The target is the cytotoxic translational repressor of a toxin-antitoxin stability system from Enterobacterales.

Target sequence: MDYLEFIETTSFSKVRKELMEDDEFQELQNYLLKNHEKGDTLSHTGGCKKIRWNRQGMGKQGGVRVIYYVRLLSGRLYLLLVYPKNAKSDLTGKEKTILKSISQQFL

Starting nanobody, numbered sequentially along the chain: DVQLVESGGGLVQPGGSLRLSCAASGFDSSIVLVGWFRQAPGKEREFIGAIEYDGDLTFYAVSVKGRFTISRDNSKNTLYLQMNSLRPEDTAVYYCAALRNWGSSGGDNFYWGQGTLVTVSS

This is the structural model for those sequences.
């Protein structure tokens, strides 16, 4: 894939600005351009995926989870959520239902 | 403390319309979504739709898409649910909800109103 349009939700943008600088965010986007298929598919979300991102300068506390959805037919990757790995438990059923509704809107 | 107060529920005939309101207070910058759920007797709460608190993206469950519309006032203190083309299966208690930070620890990151009853019946 030579190009994907990256679309951020407002929720993603607010949190990622607190977690990473713009150059780290660009590295994340470059990683996803090449590797989005490697993410773990989240059940009951309509095909949202999760990856773990480790920023080297942040040590053991640098790990984050990134939730995204890829629509290859439109060439778009939607960045939905990001959070530190130890700040939150797994997504709840209600949160997964919201993610499913979000992914269905992007078709 | 976050408070959500729904109003506007009632009895309406099939094919009719109803507008629900949710007065919100106590929100801080961590609120990311506001929206609506509903719960029919004996069923789990069903997601209806939401809007990003600091954005314009709205999204809806398939069961209501095209019939229901979420909007809010300029102050962001009141959330609305316009329900059109109502059907008997839309009968439920409707809850306003707010989500603080996605993926929060196993604690309750959803804030709920008390609910307002909508009955769609002849």
């Amino acid at each position: 894939m030579d190009y994907l349009e990256f679309i951020e939700t407002t929720s993603f943008s607010k949190v990622r600005k607190e977690l990473m600088e713009d150059d780290e965010f660009q590295e994340l986007q470059n990683y996803l351009l090449k590797n989005h298929e490697k993410g773990d598919t989240l059940s009951h979300t309509g095909g949202c995926k999760k990856i773990r991102w480790n920023r080297q300068g942040m040590g053991k506390q640098g790990g984050v989870r990134v939730i995204y959805y890829v629509r290859l037919l439109s060439g778009r990757l939607y960045l939905l959520l990001v959070y530190p790995k130890n700040a939150k438990s797994d997504l709840t059923g209600k949160e997964k239902t919201i993610l499913k509704s979000i992914s269905q809107q992007f078709l | 403390d976050v408070q959500l107060v729904e109003s506007g529920g009632g009895l309406v005939q099939p094919g009719g319309s109803l507008r629900l309101s949710c007065a919100a207070s106590g929100f801080d910058s961590s609120i990311v979504l506001v929206g609506w759920f509903r719960q029919a007797p004996g069923k789990e709460r069903e997601f209806i739709g939401a809007i990003e608190y600091d954005g314009d993206l709205t999204f809806y469950a398939v069961s209501v898409k095209g019939r229901f519309t979420i909007s809010r006032d300029n102050s962001k203190n009141t959330l609305y649910l316009q329900m059109n083309s109502l059907r008997p299966e839309d009968t439920a208690v409707y809850y306003c909800a707010a989500l603080r930070n996605w993926g929060s620890s196993g604690g309750d990151n959803f804030y709920w109103g008390q609910g307002t009853l909508v009955t769609v019946s002849s």

Every structure and binding effect described here is a computed prediction, and none has been measured.

We begin with p.Leu99Tyr, in the binder's CDR3 loop, where leucine only grazes the target's Glu95. True or false: this variant would outperform the starting design. True, it is predicted to, and it becomes the current lead. Tyr99 lies against Glu95 and hydrogen bonds to it, probably because the longer side chain brings a hydroxyl within reach of the carboxylate. Nearby, binder Asn101 gains a hydrogen bond to the backbone of target Val82, while binder Trp102 trades the target's Leu81 and Glu95 for Pro84.

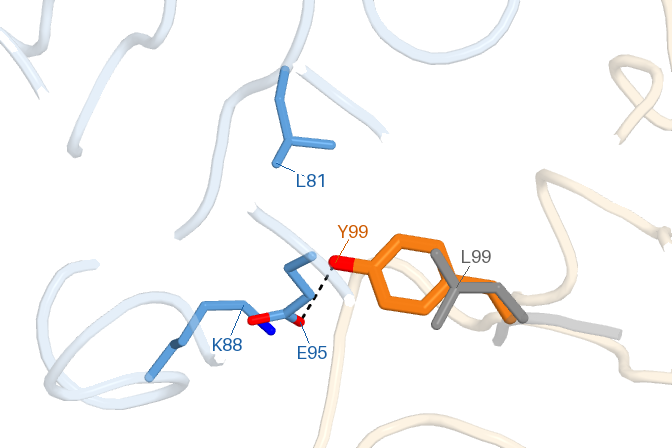
The p.Leu99Tyr site, with the old side chain in gray, the new one in orange, and target residues Leu81, Lys88 and Glu95 in blue. The close-ups each come from a single predicted structure, whose polar contacts are dashed; only those that persist from model to model count as bonds in the text.

Binder Phe110, also in CDR3, rests against the target's Lys94, Glu95 and Ile98. Might p.Phe110Lys make this a weaker binder? Yes, far weaker in the prediction, so phenylalanine stays. The variant cannot be placed reliably on the target. A likely explanation is that it gives up a broad nonpolar surface and brings a positive charge close to Lys94.

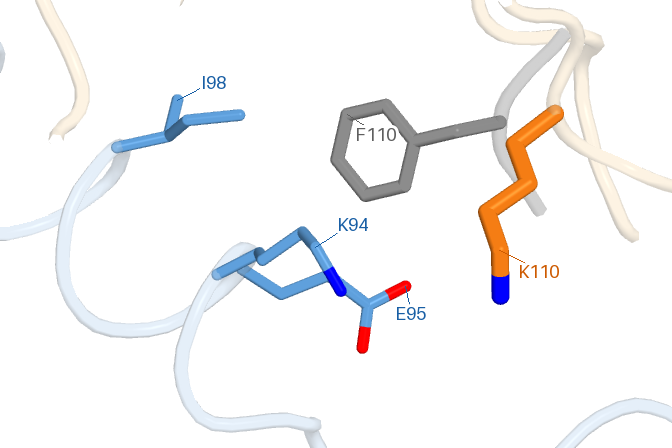
The p.Phe110Lys variant laid onto the earlier design's pose, beside target Lys94, Glu95 and Ile98.

The next step pairs p.Leu33Arg in CDR1 with p.Gly106Ser in CDR3. The leucine sits against target Ile98, and the glycine just brushes target Ala87. Would ordering this pair give you a better binder? No, you should expect a much worse one, and neither mutation is kept. No dependable bound arrangement emerges. Putting a charge against hydrophobic Ile98 is a plausible cause, but the two mutations come together, so we cannot assign the blame.

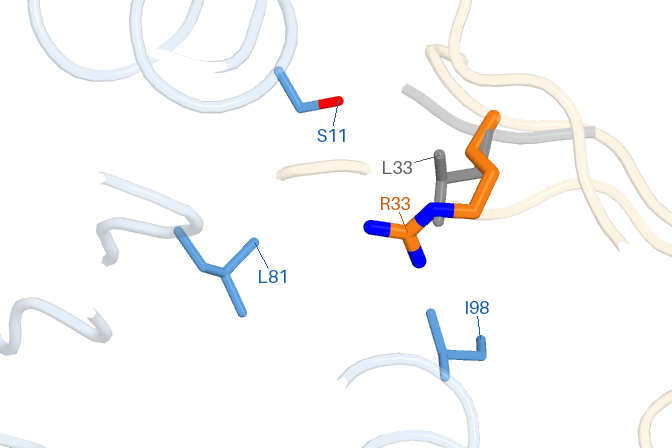
The p.Leu33Arg mutation overlaid on the earlier design's pose, with target Ser11, Leu81 and Ile98.

Return to binder Tyr99, with its hydrogen bond to target Glu95. What is your verdict on p.Tyr99Arg: tighter, looser or the same? Much looser, as modelled, and the current lead stands. Arginine looks like a natural partner for glutamate, yet the variant finds no convincing position on the target. The site seems to need tyrosine's particular shape, for which an opposite charge is no substitute.

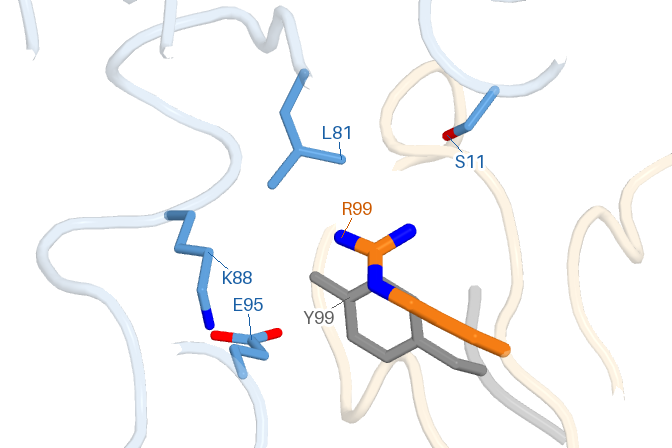
The p.Tyr99Arg site, with target Ser11, Leu81, Lys88 and Glu95.

In CDR3, binder Ser104 makes only glancing contact with target Ala87. True or false: p.Ser104Asp would outperform the current lead. False, the two are predicted to tie, and serine remains. Aspartate has the same faint contact, which suggests that this position lies at the fringe of the interface.

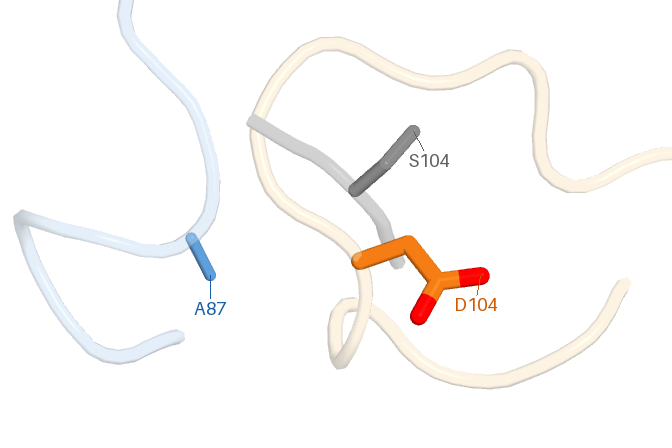
The p.Ser104Asp site beside target Ala87.

Binder Asn101, in the same loop, touches target Val15 and hydrogen bonds to the backbone of target Val82. Can you tell me whether p.Asn101Pro weakens binding? It is in fact predicted to strengthen it, and this variant becomes the current lead. Pro101 settles against target Leu81, and both its backbone and binder Asn109 now hydrogen bond to target Lys88. Proline's ring restricts the backbone, so it may hold CDR3 in a shape that suits these contacts.

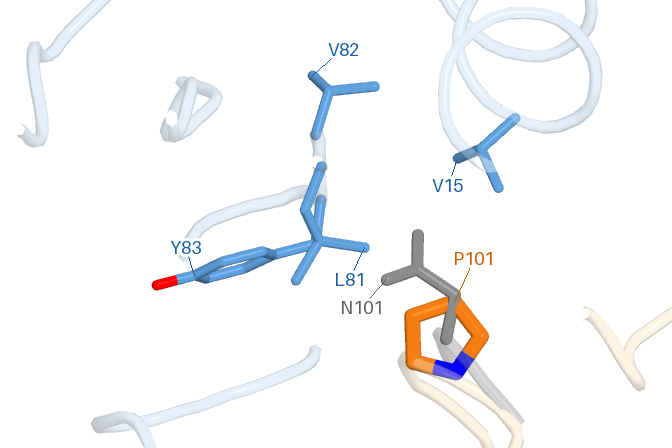
The p.Asn101Pro site, with target Val15, Leu81, Val82 and Tyr83.

Now p.Tyr99Phe changes the CDR3 tyrosine that leans on target Glu95 and hydrogen bonds to it. Would ordering it get you a better binder? No, the computed result is far worse, so we keep tyrosine. The phenylalanine ring still meets Glu95, but cannot make the hydrogen bond, and binder Asn109 switches its own bond from target Lys88 to Glu95. Since the two side chains differ only by a hydroxyl, that group appears to matter greatly.

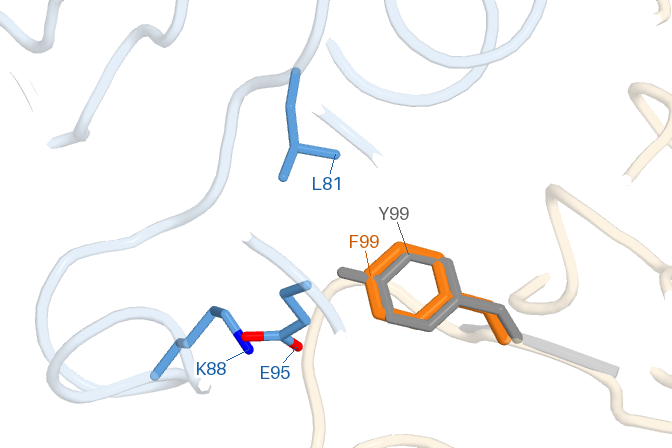
The p.Tyr99Phe site, with target Leu81, Lys88 and Glu95.

In the current lead, CDR3's Phe110 lies against the target's Lys94 and Ile98. Is binding tighter, looser or the same with p.Phe110Glu? Far looser, by prediction, and the mutation is dropped. The complex is too uncertain for its contacts to be read. With both a positive and a negative replacement faring badly, the common cause is probably the loss of the ring's hydrophobic contact.

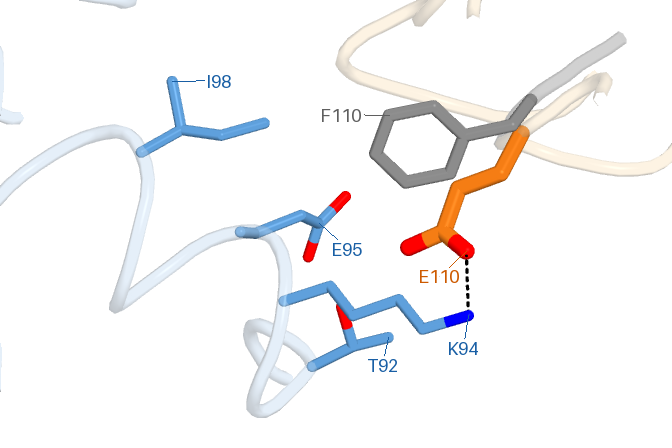
The p.Phe110Glu site, with target Thr92, Lys94, Glu95 and Ile98.

Binder Gly107, in CDR3, has no lasting contact with the target. True or false: p.Gly107Leu would beat the current lead. False, they come out level in the prediction, and glycine stays. Leucine finds no regular partner either, so its extra hydrophobic surface presumably goes unused.

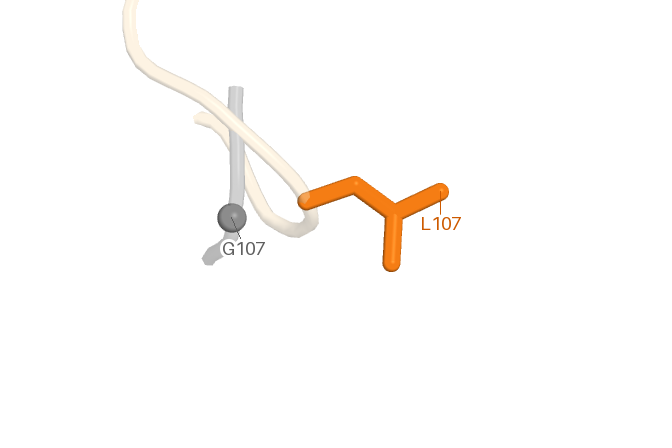
The p.Gly107Leu site, with no target residue near enough to be drawn.

Over in CDR2, binder Leu57 skims the target's Thr9, Gln105 and Phe106. Do you suppose p.Leu57Phe makes a weaker binder? No weaker, just equivalent as modelled, so the current lead is unchanged. The larger ring makes fuller contact, resting on target Ile102, Gln105 and Phe106. These contacts do not explain why there is no gain.

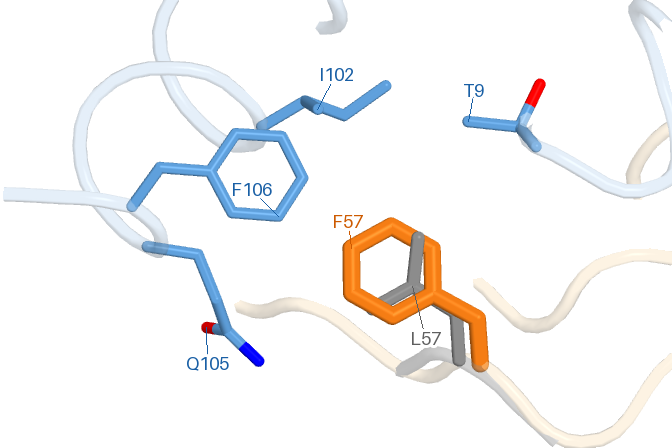
The p.Leu57Phe site, with target Thr9, Ile102, Gln105 and Phe106.

Binder Glu52, also in CDR2, sits against target Thr10 and hydrogen bonds to the backbones and side chains of target Thr10 and Ser11. Would you get a better binder by ordering p.Glu52Gln? No, a far worse one is predicted, and glutamate is retained. Glutamine loses those bonds and only brushes the target from Thr9 to Ser11. It is nearly the same size, so the site probably needs the charged carboxylate, whose oxygens can both accept hydrogen bonds.

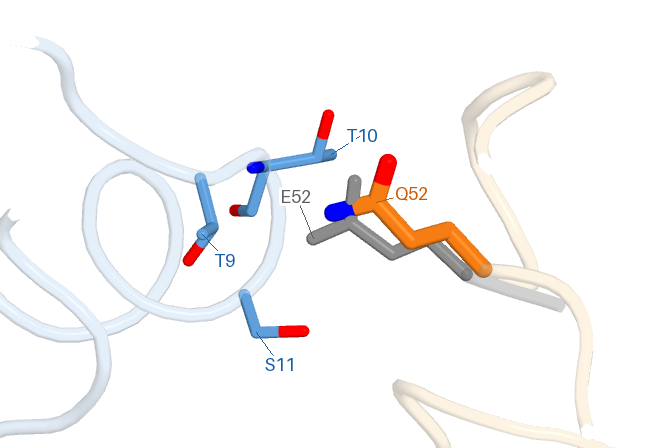
The p.Glu52Gln site, with target Thr9, Thr10 and Ser11.

In CDR1, binder Ile31 hydrogen bonds to target Lys14 through its backbone. Your verdict on p.Ile31Glu: tighter, looser or the same? Looser, the prediction says, so isoleucine stays. Glutamate keeps the backbone bond but forms no salt bridge with the lysine, and binder Pro101 loses contact with target Leu81. The effect may be indirect, as the local contacts do not account for it.

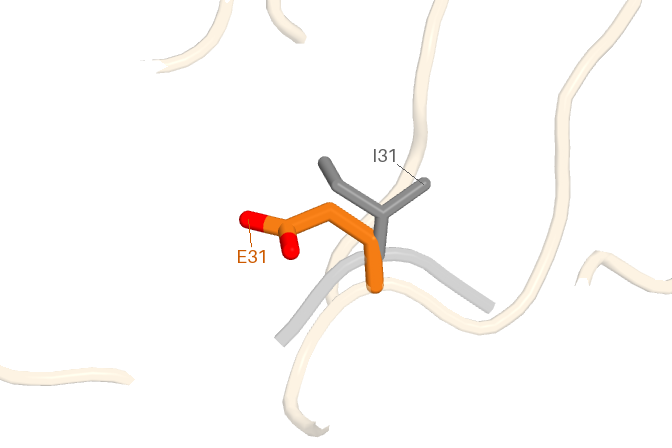
The p.Ile31Glu site, with no target residue close enough to be shown.

Binder Pro101 in CDR3 touches target Leu81, and its backbone bonds to target Lys88. True or false: p.Pro101Trp would outperform the current lead. False, it is expected to underperform, and proline is kept. Tryptophan preserves both contacts and also reaches the target's Leu99. Elsewhere, though, binder Val32 loses its backbone bond to target Ser11, binder Trp102 leaves target Leu19, and binder Asn109 moves from target Lys88 to Glu95. Added bulk, or the loss of proline's stiffness, may unsettle the surrounding loops.

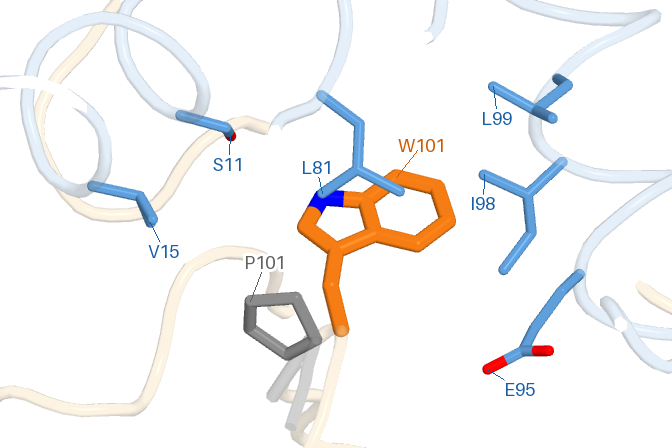
The p.Pro101Trp site, with target Ser11, Val15, Leu81, Glu95, Ile98 and Leu99.

Another step combines p.Val32Leu in CDR1 with p.Leu57Phe in CDR2. The valine touches target Ser11 and bonds to it through the backbone, while Leu57 grazes target Thr9, Gln105 and Phe106. Might this pair weaken binding? On the contrary, predicted binding is stronger, and both mutations enter the current lead.

Leu32 spreads across target Ser11, Lys14 and Val15, and Phe57 again meets target Ile102, Gln105 and Phe106. Binder Asp108 gains a salt bridge to target Lys94, while binder Trp102 and Asn109 let go of target Leu19 and Lys88, respectively. Because p.Leu57Phe alone gives a tie, the longer reach of Leu32 probably matters, either by itself or together with Phe57.

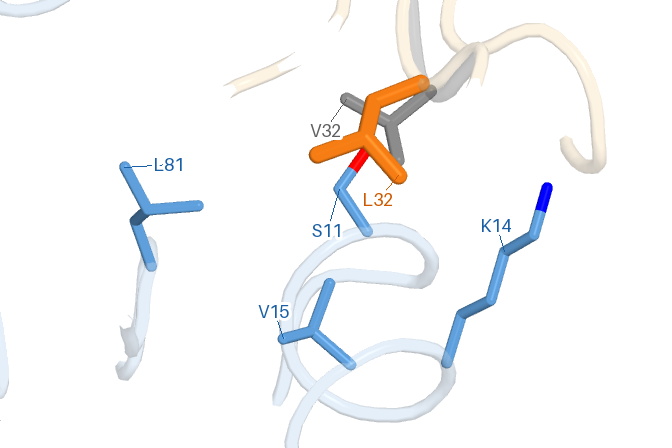
The p.Val32Leu site, with target Ser11, Lys14, Val15 and Leu81.

CDR2's Glu52 now lies against target Thr9 and Thr10, still hydrogen bonding to Thr10 and Ser11. Would an order for p.Glu52Thr bring you a better binder? No, the prediction is much worse, and we leave it behind. No trustworthy placement on the target is found. Threonine is short and neutral, and its result, like glutamine's, points to the carboxylate as an anchor.

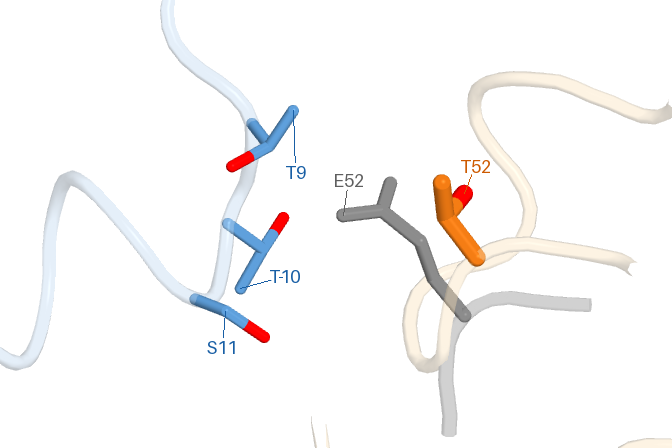
The p.Glu52Thr site, with target Thr9, Thr10 and Ser11.

Consider p.Tyr99Glu, at the CDR3 tyrosine that still touches and bonds to target Glu95. Tighter, looser or the same? Far looser, as computed, so tyrosine remains. The new carboxylate sits close to that of Glu95, and the two probably repel. Binder Asn109 and Phe110 pick up contacts with Glu95, but binder Pro101 loses its hold on target Leu81 and Lys88.

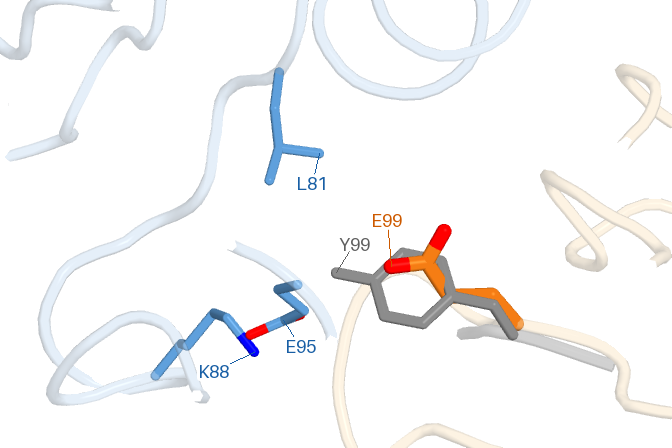
The p.Tyr99Glu site, with target Leu81, Lys88 and Glu95.

Binder Trp102 in CDR3 covers the target's Val15, Tyr83, Pro84 and Ala87. True or false: p.Trp102Ile would outdo the current lead. False, a tie is predicted, and tryptophan stays. Isoleucine keeps only Ala87, binder Leu32 slips off target Lys14, and binder Asp108 loses its salt bridge to target Lys94. The contacts leave unexplained why these losses cost so little.

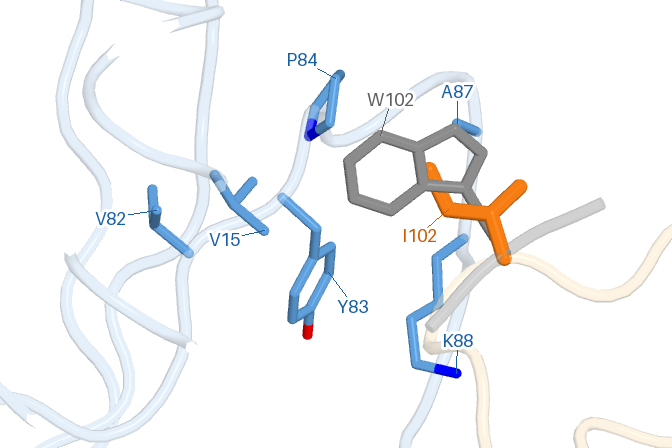
The p.Trp102Ile site, with target Val15, Val82, Tyr83, Pro84, Ala87 and Lys88.

The best design overall carries p.Val32Leu, p.Leu57Phe, p.Leu99Tyr and p.Asn101Pro. It is predicted to bind far better than the starting nanobody, and its interface is modelled with confidence.

Final sequence: DVQLVESGGGLVQPGGSLRLSCAASGFDSSILLVGWFRQAPGKEREFIGAIEYDGDFTFYAVSVKGRFTISRDNSKNTLYLQMNSLRPEDTAVYYCAAYRPWGSSGGDNFYWGQGTLVTVSS

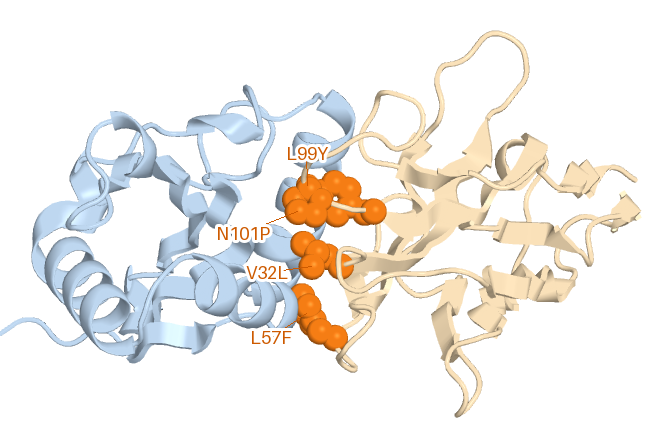
The whole final complex, with the target in pale blue, the binder in pale orange, and side chains that differ from the start as orange spheres.

So what does this target want from a binder? The predictions favor two precise polar anchors: glutamate at binder position 52, bonding to target Thr10 and Ser11, and tyrosine at binder position 99, offering its hydroxyl to target Glu95. They also favor a nonpolar face against the target's helical stretch from Lys94 to Phe106. Binder Phe110 is the best-supported part of that face, while Leu33 is changed only in a pair, and Phe37, Phe47, Phe59 and Trp112 are untested. Proline suits binder position 101, beside target Leu81, and leucine suits position 32, beside target Ser11, Lys14 and Val15, at least when the binder also has Phe57.

The same predictions argue against a charge at binder position 110, and possibly at 33, against neutral replacements for Glu52, and against exchanging Tyr99 for a charged residue or even for phenylalanine. Glutamate at binder position 31 and tryptophan at 101 carry smaller penalties. The mutations tried at 102, 104 and 107 make little difference, so the predictions favor preserving the chemistry of the anchors over simply adding contact.